# Recognition of spheroidene monooxygenase by a minibinder

The target was spheroidene monooxygenase from Alphaproteobacteria.

Target sequence: MAQGMHDWIVFHRVRFATPINGTGAPLPGPAGATCWRFYPASPLGPDGMRTNVSAEWGGFGLYPSREAAEEVFAAPERHLPFLAEAEEAYHLLLVPYAHRGQVNWRGSVLDGETLAVAPEDPKGPLVVFTSAGYDNPGPEDVPRIKTFLREVDNVVSYYGTLPGNLRRAVYSGPGVDGHDGMTVSLWRSDAAMLAAAYKDGHHRDQMEYQRDPGHFDRSSFTRARVLSSLGSWDGADPVAELAS

Starting binder sequence: MTKAEKIIEKIVLEVSKKRYPDKKMKINDPGSKNYIKDVKIKKNEKYKDRWYVTVEYKIGDKTEYQQLWIRKNEKGIWEVYDKAGEKIDQFDYN

All structures and effects described here were computed, not measured.

## The binder's loops and the target's aspartates

The affinity of the Lys46His/Lys83Tyr mutant was predicted to sink far below that of the starting design. Binder Lys46 had rested against target Asn136, while binder Lys83 had touched target Met49 and hydrogen-bonded to the backbone of target Arg50. The mutant could not be placed reliably, and neither mutation could be blamed alone.

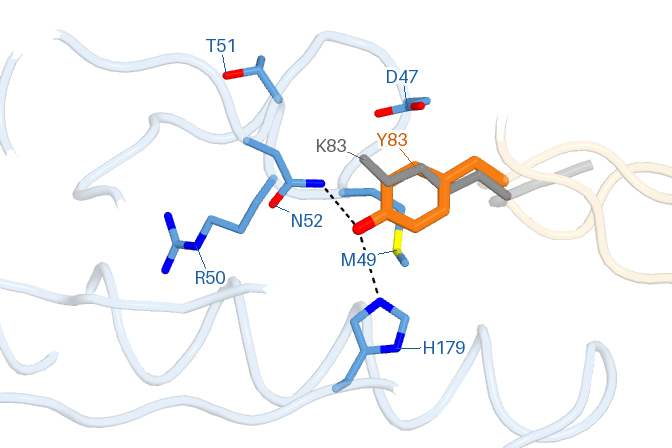
Lys83Tyr, with the old side chain in gray, the new one in orange and target residues, including Asp47, Met49 and Arg50, in blue. Here and below, any dashes link polar atoms that lie close in one sampled model; the text follows the consensus of the predictions, so the two can differ.

In the Lys42Arg mutant, modelled recognition of the target was about unchanged. On the binder's first strand, arginine kept the lysine's contact with target Asp177 and added a salt bridge to it, without evident benefit. The starting design remained the running best.

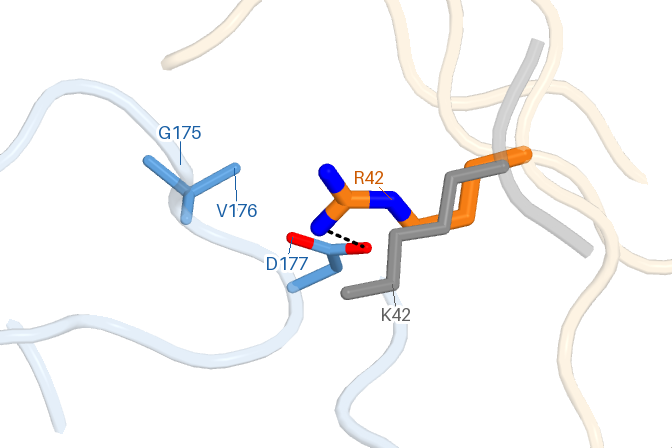
Lys42Arg beside target Gly175, Val176 and Asp177.

With Thr54Asn and Lys83Glu, predicted binding went down sharply. Binder Thr54, on the second strand, had only grazed target Thr23, whereas Lys83 had engaged target Met49 and Arg50. No dependable pose emerged, though a glutamate at position 83 might have been repelled by nearby target Asp47.

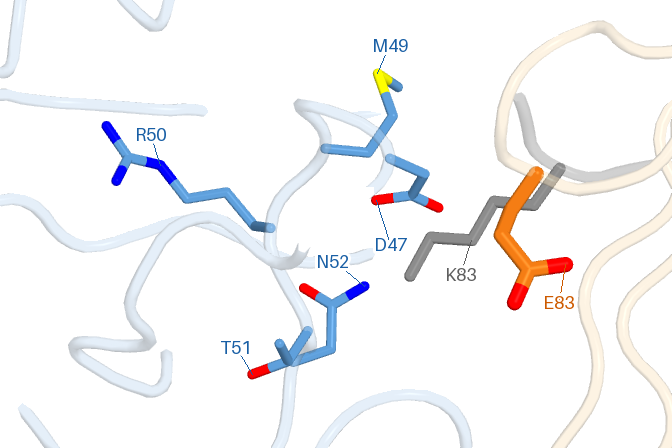
Lys83Glu near target Asp47, Met49 and Arg50.

Ala84Asp seemed to hurt computed binding badly. The binder's loop alanine had lain against target Asp47, and aspartate put a second negative charge there. Repulsion probably outweighed its new salt bridge to target Lys146, and binder Gln67 also lost contact with target Thr23.

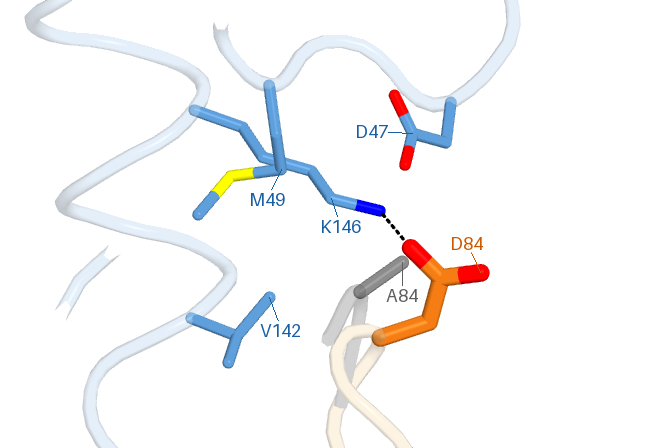
Ala84Asp with target Asp47, Met49, Val142 and Lys146.

The Lys40Arg/Lys83Arg mutant's predicted affinity rose above the running best. On the binder's first strand, Lys40 had lacked a steady partner, but Arg40 hydrogen-bonded to the backbone of target Thr23. Binder Arg83 kept the lysine's contacts and added a salt bridge to target Asp47. Arginine's longer reach and broad guanidinium group could have helped at either site, and both mutations were carried forward.

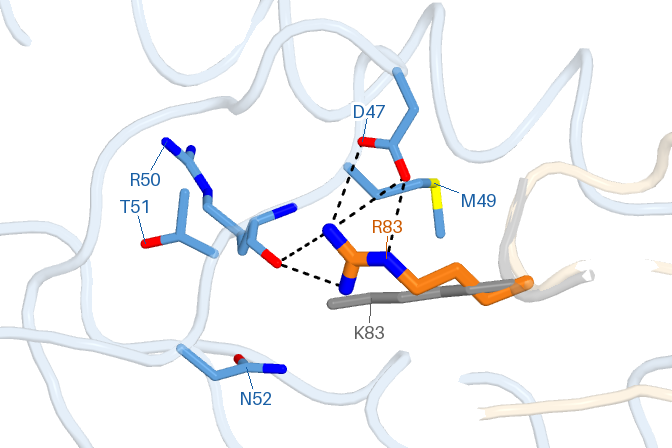
Lys83Arg with target Asp47, Met49 and Arg50.

## The target's Thr23 loop and Pro139 helix

In the Tyr65Thr mutant, modelled recognition was much poorer. The tyrosine, on the binder's third strand, had spread across target Asn21, Thr23 and Gly24. Threonine reached only Thr23, which binder Gln67 no longer touched. New hydrogen bonds, from the threonine to target Thr23 and from binder Arg83 to the backbone of target Met49, apparently could not replace the ring's broad surface.

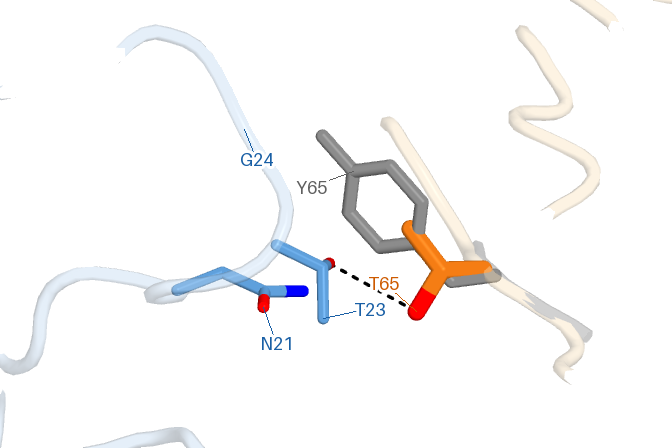
Tyr65Thr facing target Asn21, Thr23 and Gly24.

With Arg50Leu, on the binder's second strand, predicted binding went up. A salt bridge to target Glu140 gave way to nonpolar contact with target Pro139. Nearby, binder Tyr47 gained contact with target Gly138, and binder Lys46 left target Asn136 to pair with Asp141, albeit near the target's like-charged Arg144. Covering the proline may have been worth more than an ion pair competing with water, though the loop's new contacts could also have contributed. This mutant became the running best.

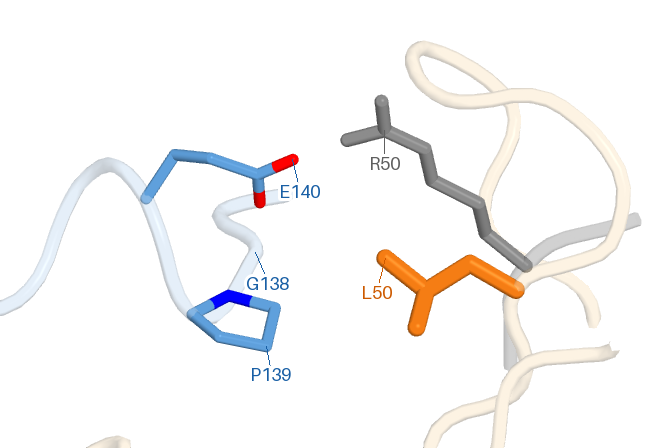
Arg50Leu beside target Gly138, Pro139 and Glu140.

Tyr47His together with Tyr65Asn seemed to hurt computed binding. Binder Tyr47 had lain along target Gly138, Glu140 and Asp141, hydrogen-bonding to the last, whereas histidine merely brushed target Asn136. Binder Asn65 touched only target Thr23. Binder Lys46 and Trp69 also lost contacts with target Asp141 and Val176, respectively. Both smaller side chains covered less of the target, but their effects could not be separated.

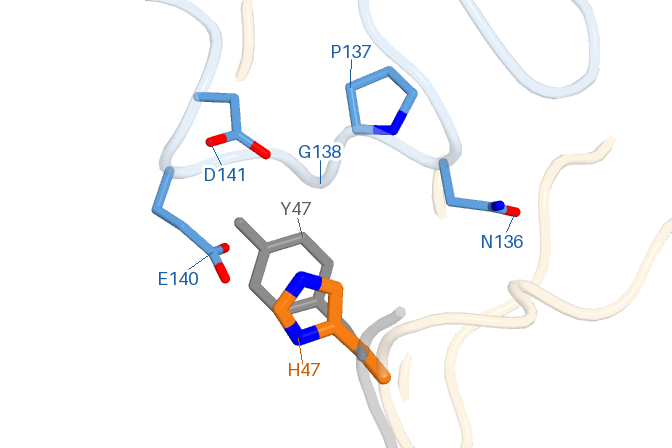
Tyr47His near target Asn136, Gly138, Glu140 and Asp141.

The Tyr47Lys mutant's affinity was expected to stay level with the running best. From the binder loop, lysine lay along target Pro137, Gly138 and Glu140 and formed salt bridges with Glu140 and Asp141. Binder Lys46 meanwhile left Asp141 and returned to target Asn136, and binder Lys42 lost its packing against target Asp177. Gains and losses plausibly cancelled, and tyrosine was retained.

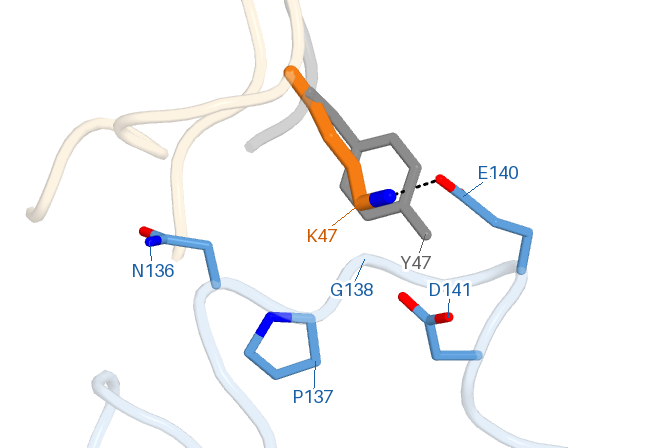
Tyr47Lys with target Pro137, Gly138, Glu140 and Asp141.

## The binder's strands and the target's Asn136 and Val176 loops

In the Ile59Ala mutant, modelled recognition was intact. Neither side chain at this second-strand position made steady contact with the target, and binder Tyr47 lost its packing against target Glu140 at no apparent cost. The mutation was not kept.

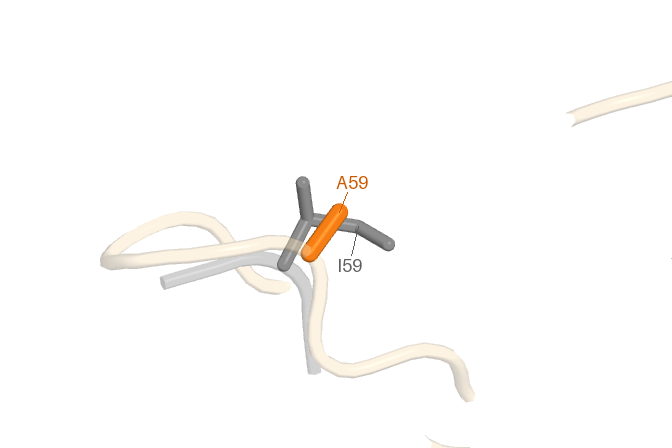
Ile59Ala, with no target residue close enough to be drawn.

With Lys42Leu and Tyr65Phe, predicted binding stayed put. Binder position 42 traded contact with target Asp177, by then including a salt bridge, for contact with target Val176. Phenylalanine covered target Asn21, Thr23 and Gly24 as tyrosine had, suggesting that the ring mattered more than its hydroxyl, although the two mutations might have offset each other. Neither was carried forward.

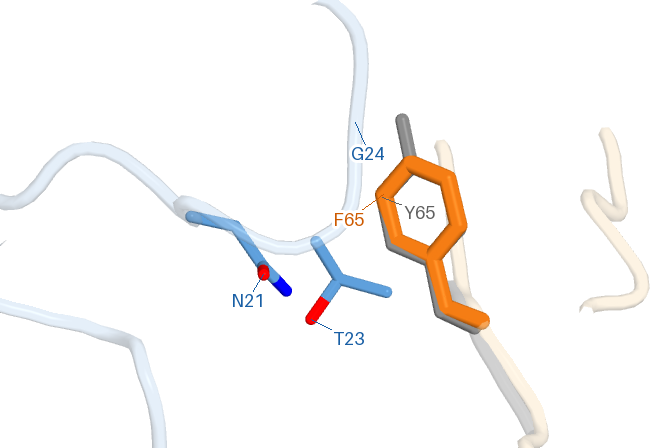
Tyr65Phe facing target Asn21, Thr23 and Gly24.

Thr54Asn alone appeared neutral for computed binding and was not kept. Like threonine, asparagine only skimmed target Thr23. Although the running best had changed in between, this pointed to Lys83Glu as the likely cause of the earlier Thr54Asn/Lys83Glu loss.

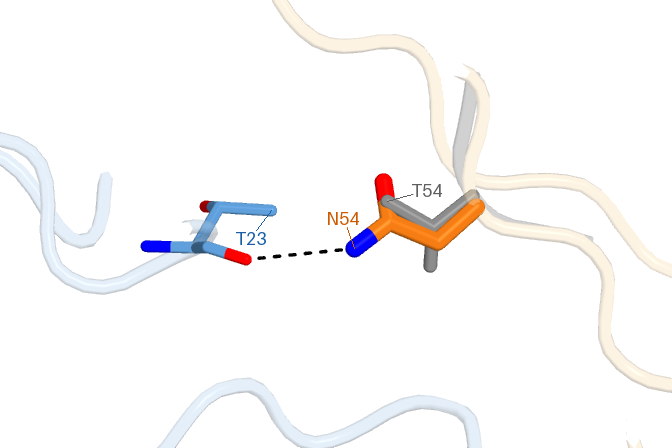
Thr54Asn near target Thr23.

The Asn44Asp mutant's predicted affinity fell far below the running best. The binder's loop asparagine had nestled against target Asn136 and hydrogen-bonded to the backbone of Asn136 and Pro137. Aspartate held no steady contact, and the binder adopted a different pose. The two side chains are nearly the same shape, so the likely cause was the loss of the amide's hydrogen-bond donor, the added charge, or both.

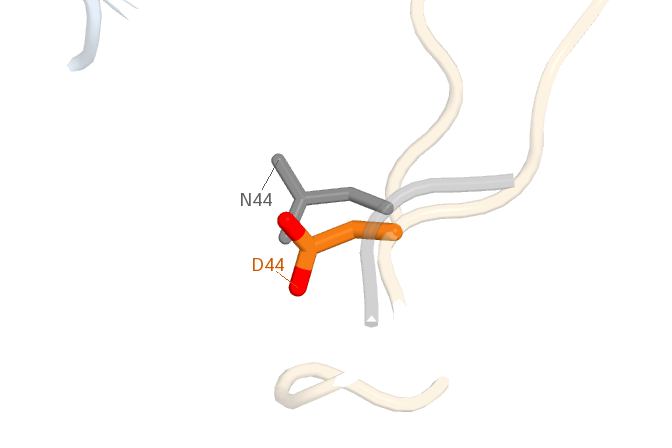
Asn44Asp, with the old binder laid onto the new pose and no target residue close enough to be drawn.

In the Thr54Ser mutant, modelled recognition was preserved. Serine gave up the marginal contact with target Thr23, again suggesting that this binder position contributed little. The running best was unchanged.

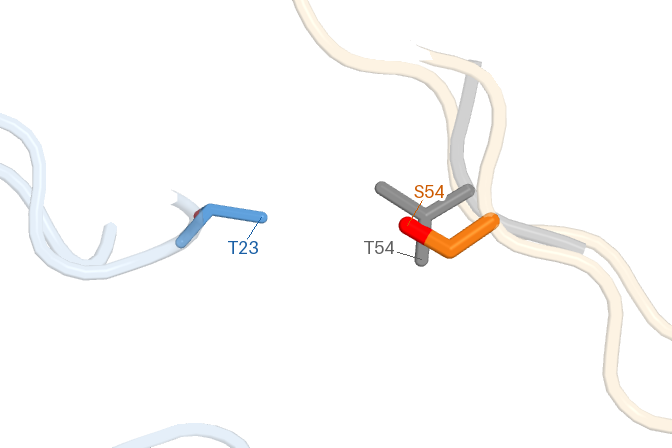
Thr54Ser near target Thr23.

With Tyr52Ala, on the binder's second strand, predicted binding improved. Alanine still touched target Val176 and Asp177, but its neighbours' contacts changed. Binder Arg40 gained a salt bridge to Asp177, binder Lys42 exchanged its own for a hydrogen bond to that residue's backbone, and binder Gln67 reached Val176. Removing the bulky ring probably let this target loop settle against the sheet. The mutant became the running best.

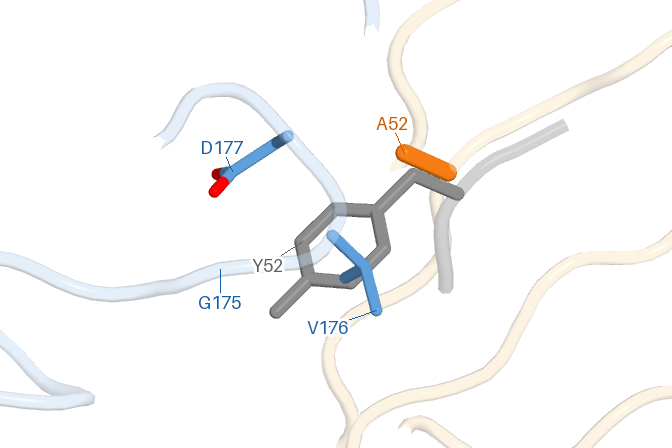
Tyr52Ala beside target Gly175, Val176 and Asp177.

Asn44Thr seemed to hurt computed binding severely, and no reliable pose was found. Threonine, shorter and branched, presumably could not reproduce the asparagine's bonds to the backbone of target Asn136 and Pro137. Since this replacement was uncharged, the position appeared to need the amide itself.

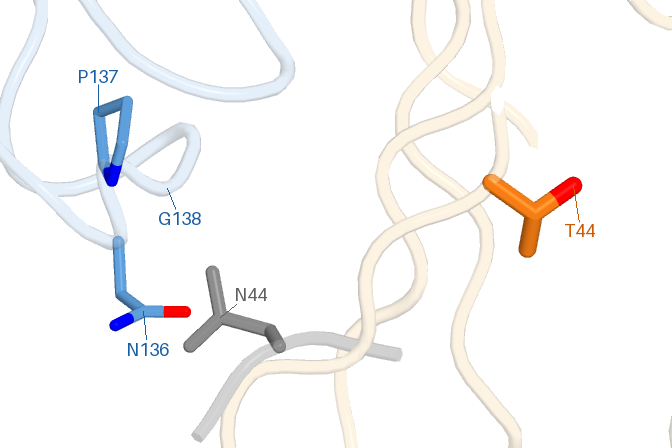
Asn44Thr laid onto the earlier design's pose, with target Asn136, Pro137 and Gly138.

The Leu68Phe mutant's affinity was predicted to remain level with the running best. Either side chain at this third-strand position made only glancing contact with target Val176, and binder Arg83 lost its packing against target Met49 with little apparent effect. Leucine was retained.

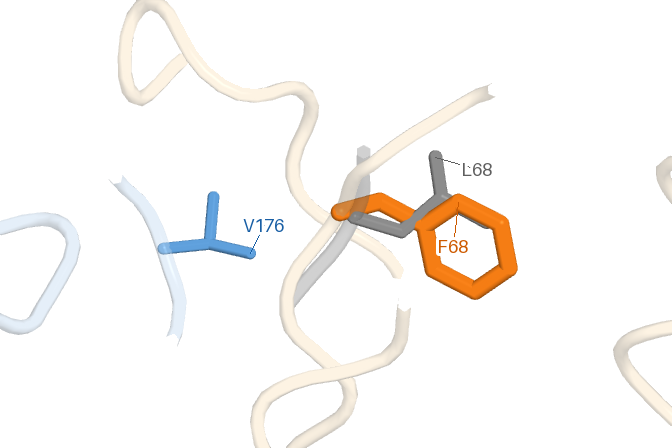
Leu68Phe near target Val176.

## The interface as a whole

The best design overall combined Lys40Arg, Arg50Leu, Tyr52Ala and Lys83Arg, and was predicted to bind far better than the starting design.

Final binder sequence: MTKAEKIIEKIVLEVSKKRYPDKKMKINDPGSKNYIKDVRIKKNEKYKDLWAVTVEYKIGDKTEYQQLWIRKNEKGIWEVYDRAGEKIDQFDYN

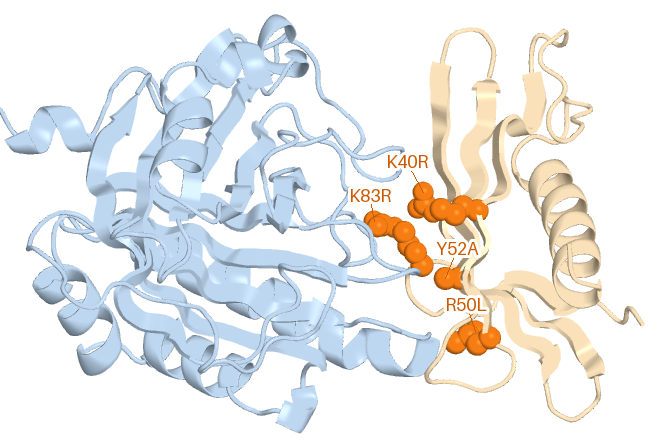
The final complex, with the target in pale blue, the binder in pale orange and the side chains that differ from the start as orange spheres.

The predictions favored a binder with asparagine at 44 to bond to the backbone of target Asn136 and Pro137, and an aromatic ring at 65 to cover the target's Thr23 loop. They preferred nonpolar leucine at 50 against target Pro139, and a small residue at 52 beside target Val176 and Asp177. Arginines at 40 and 83, tested only together, paired with target Asp177 and Asp47. Binder Trp69, Arg71 and Tyr81 also engaged the target's Pro139 helix but were never varied, while position 47 accepted tyrosine or lysine, and positions 42, 54, 59 and 68 tolerated the replacements tried.

The predictions disfavored replacing the amide at 44, shrinking the ring at 65 to a short polar side chain, and placing an acidic residue near target Asp47, at binder position 84 and probably at 83.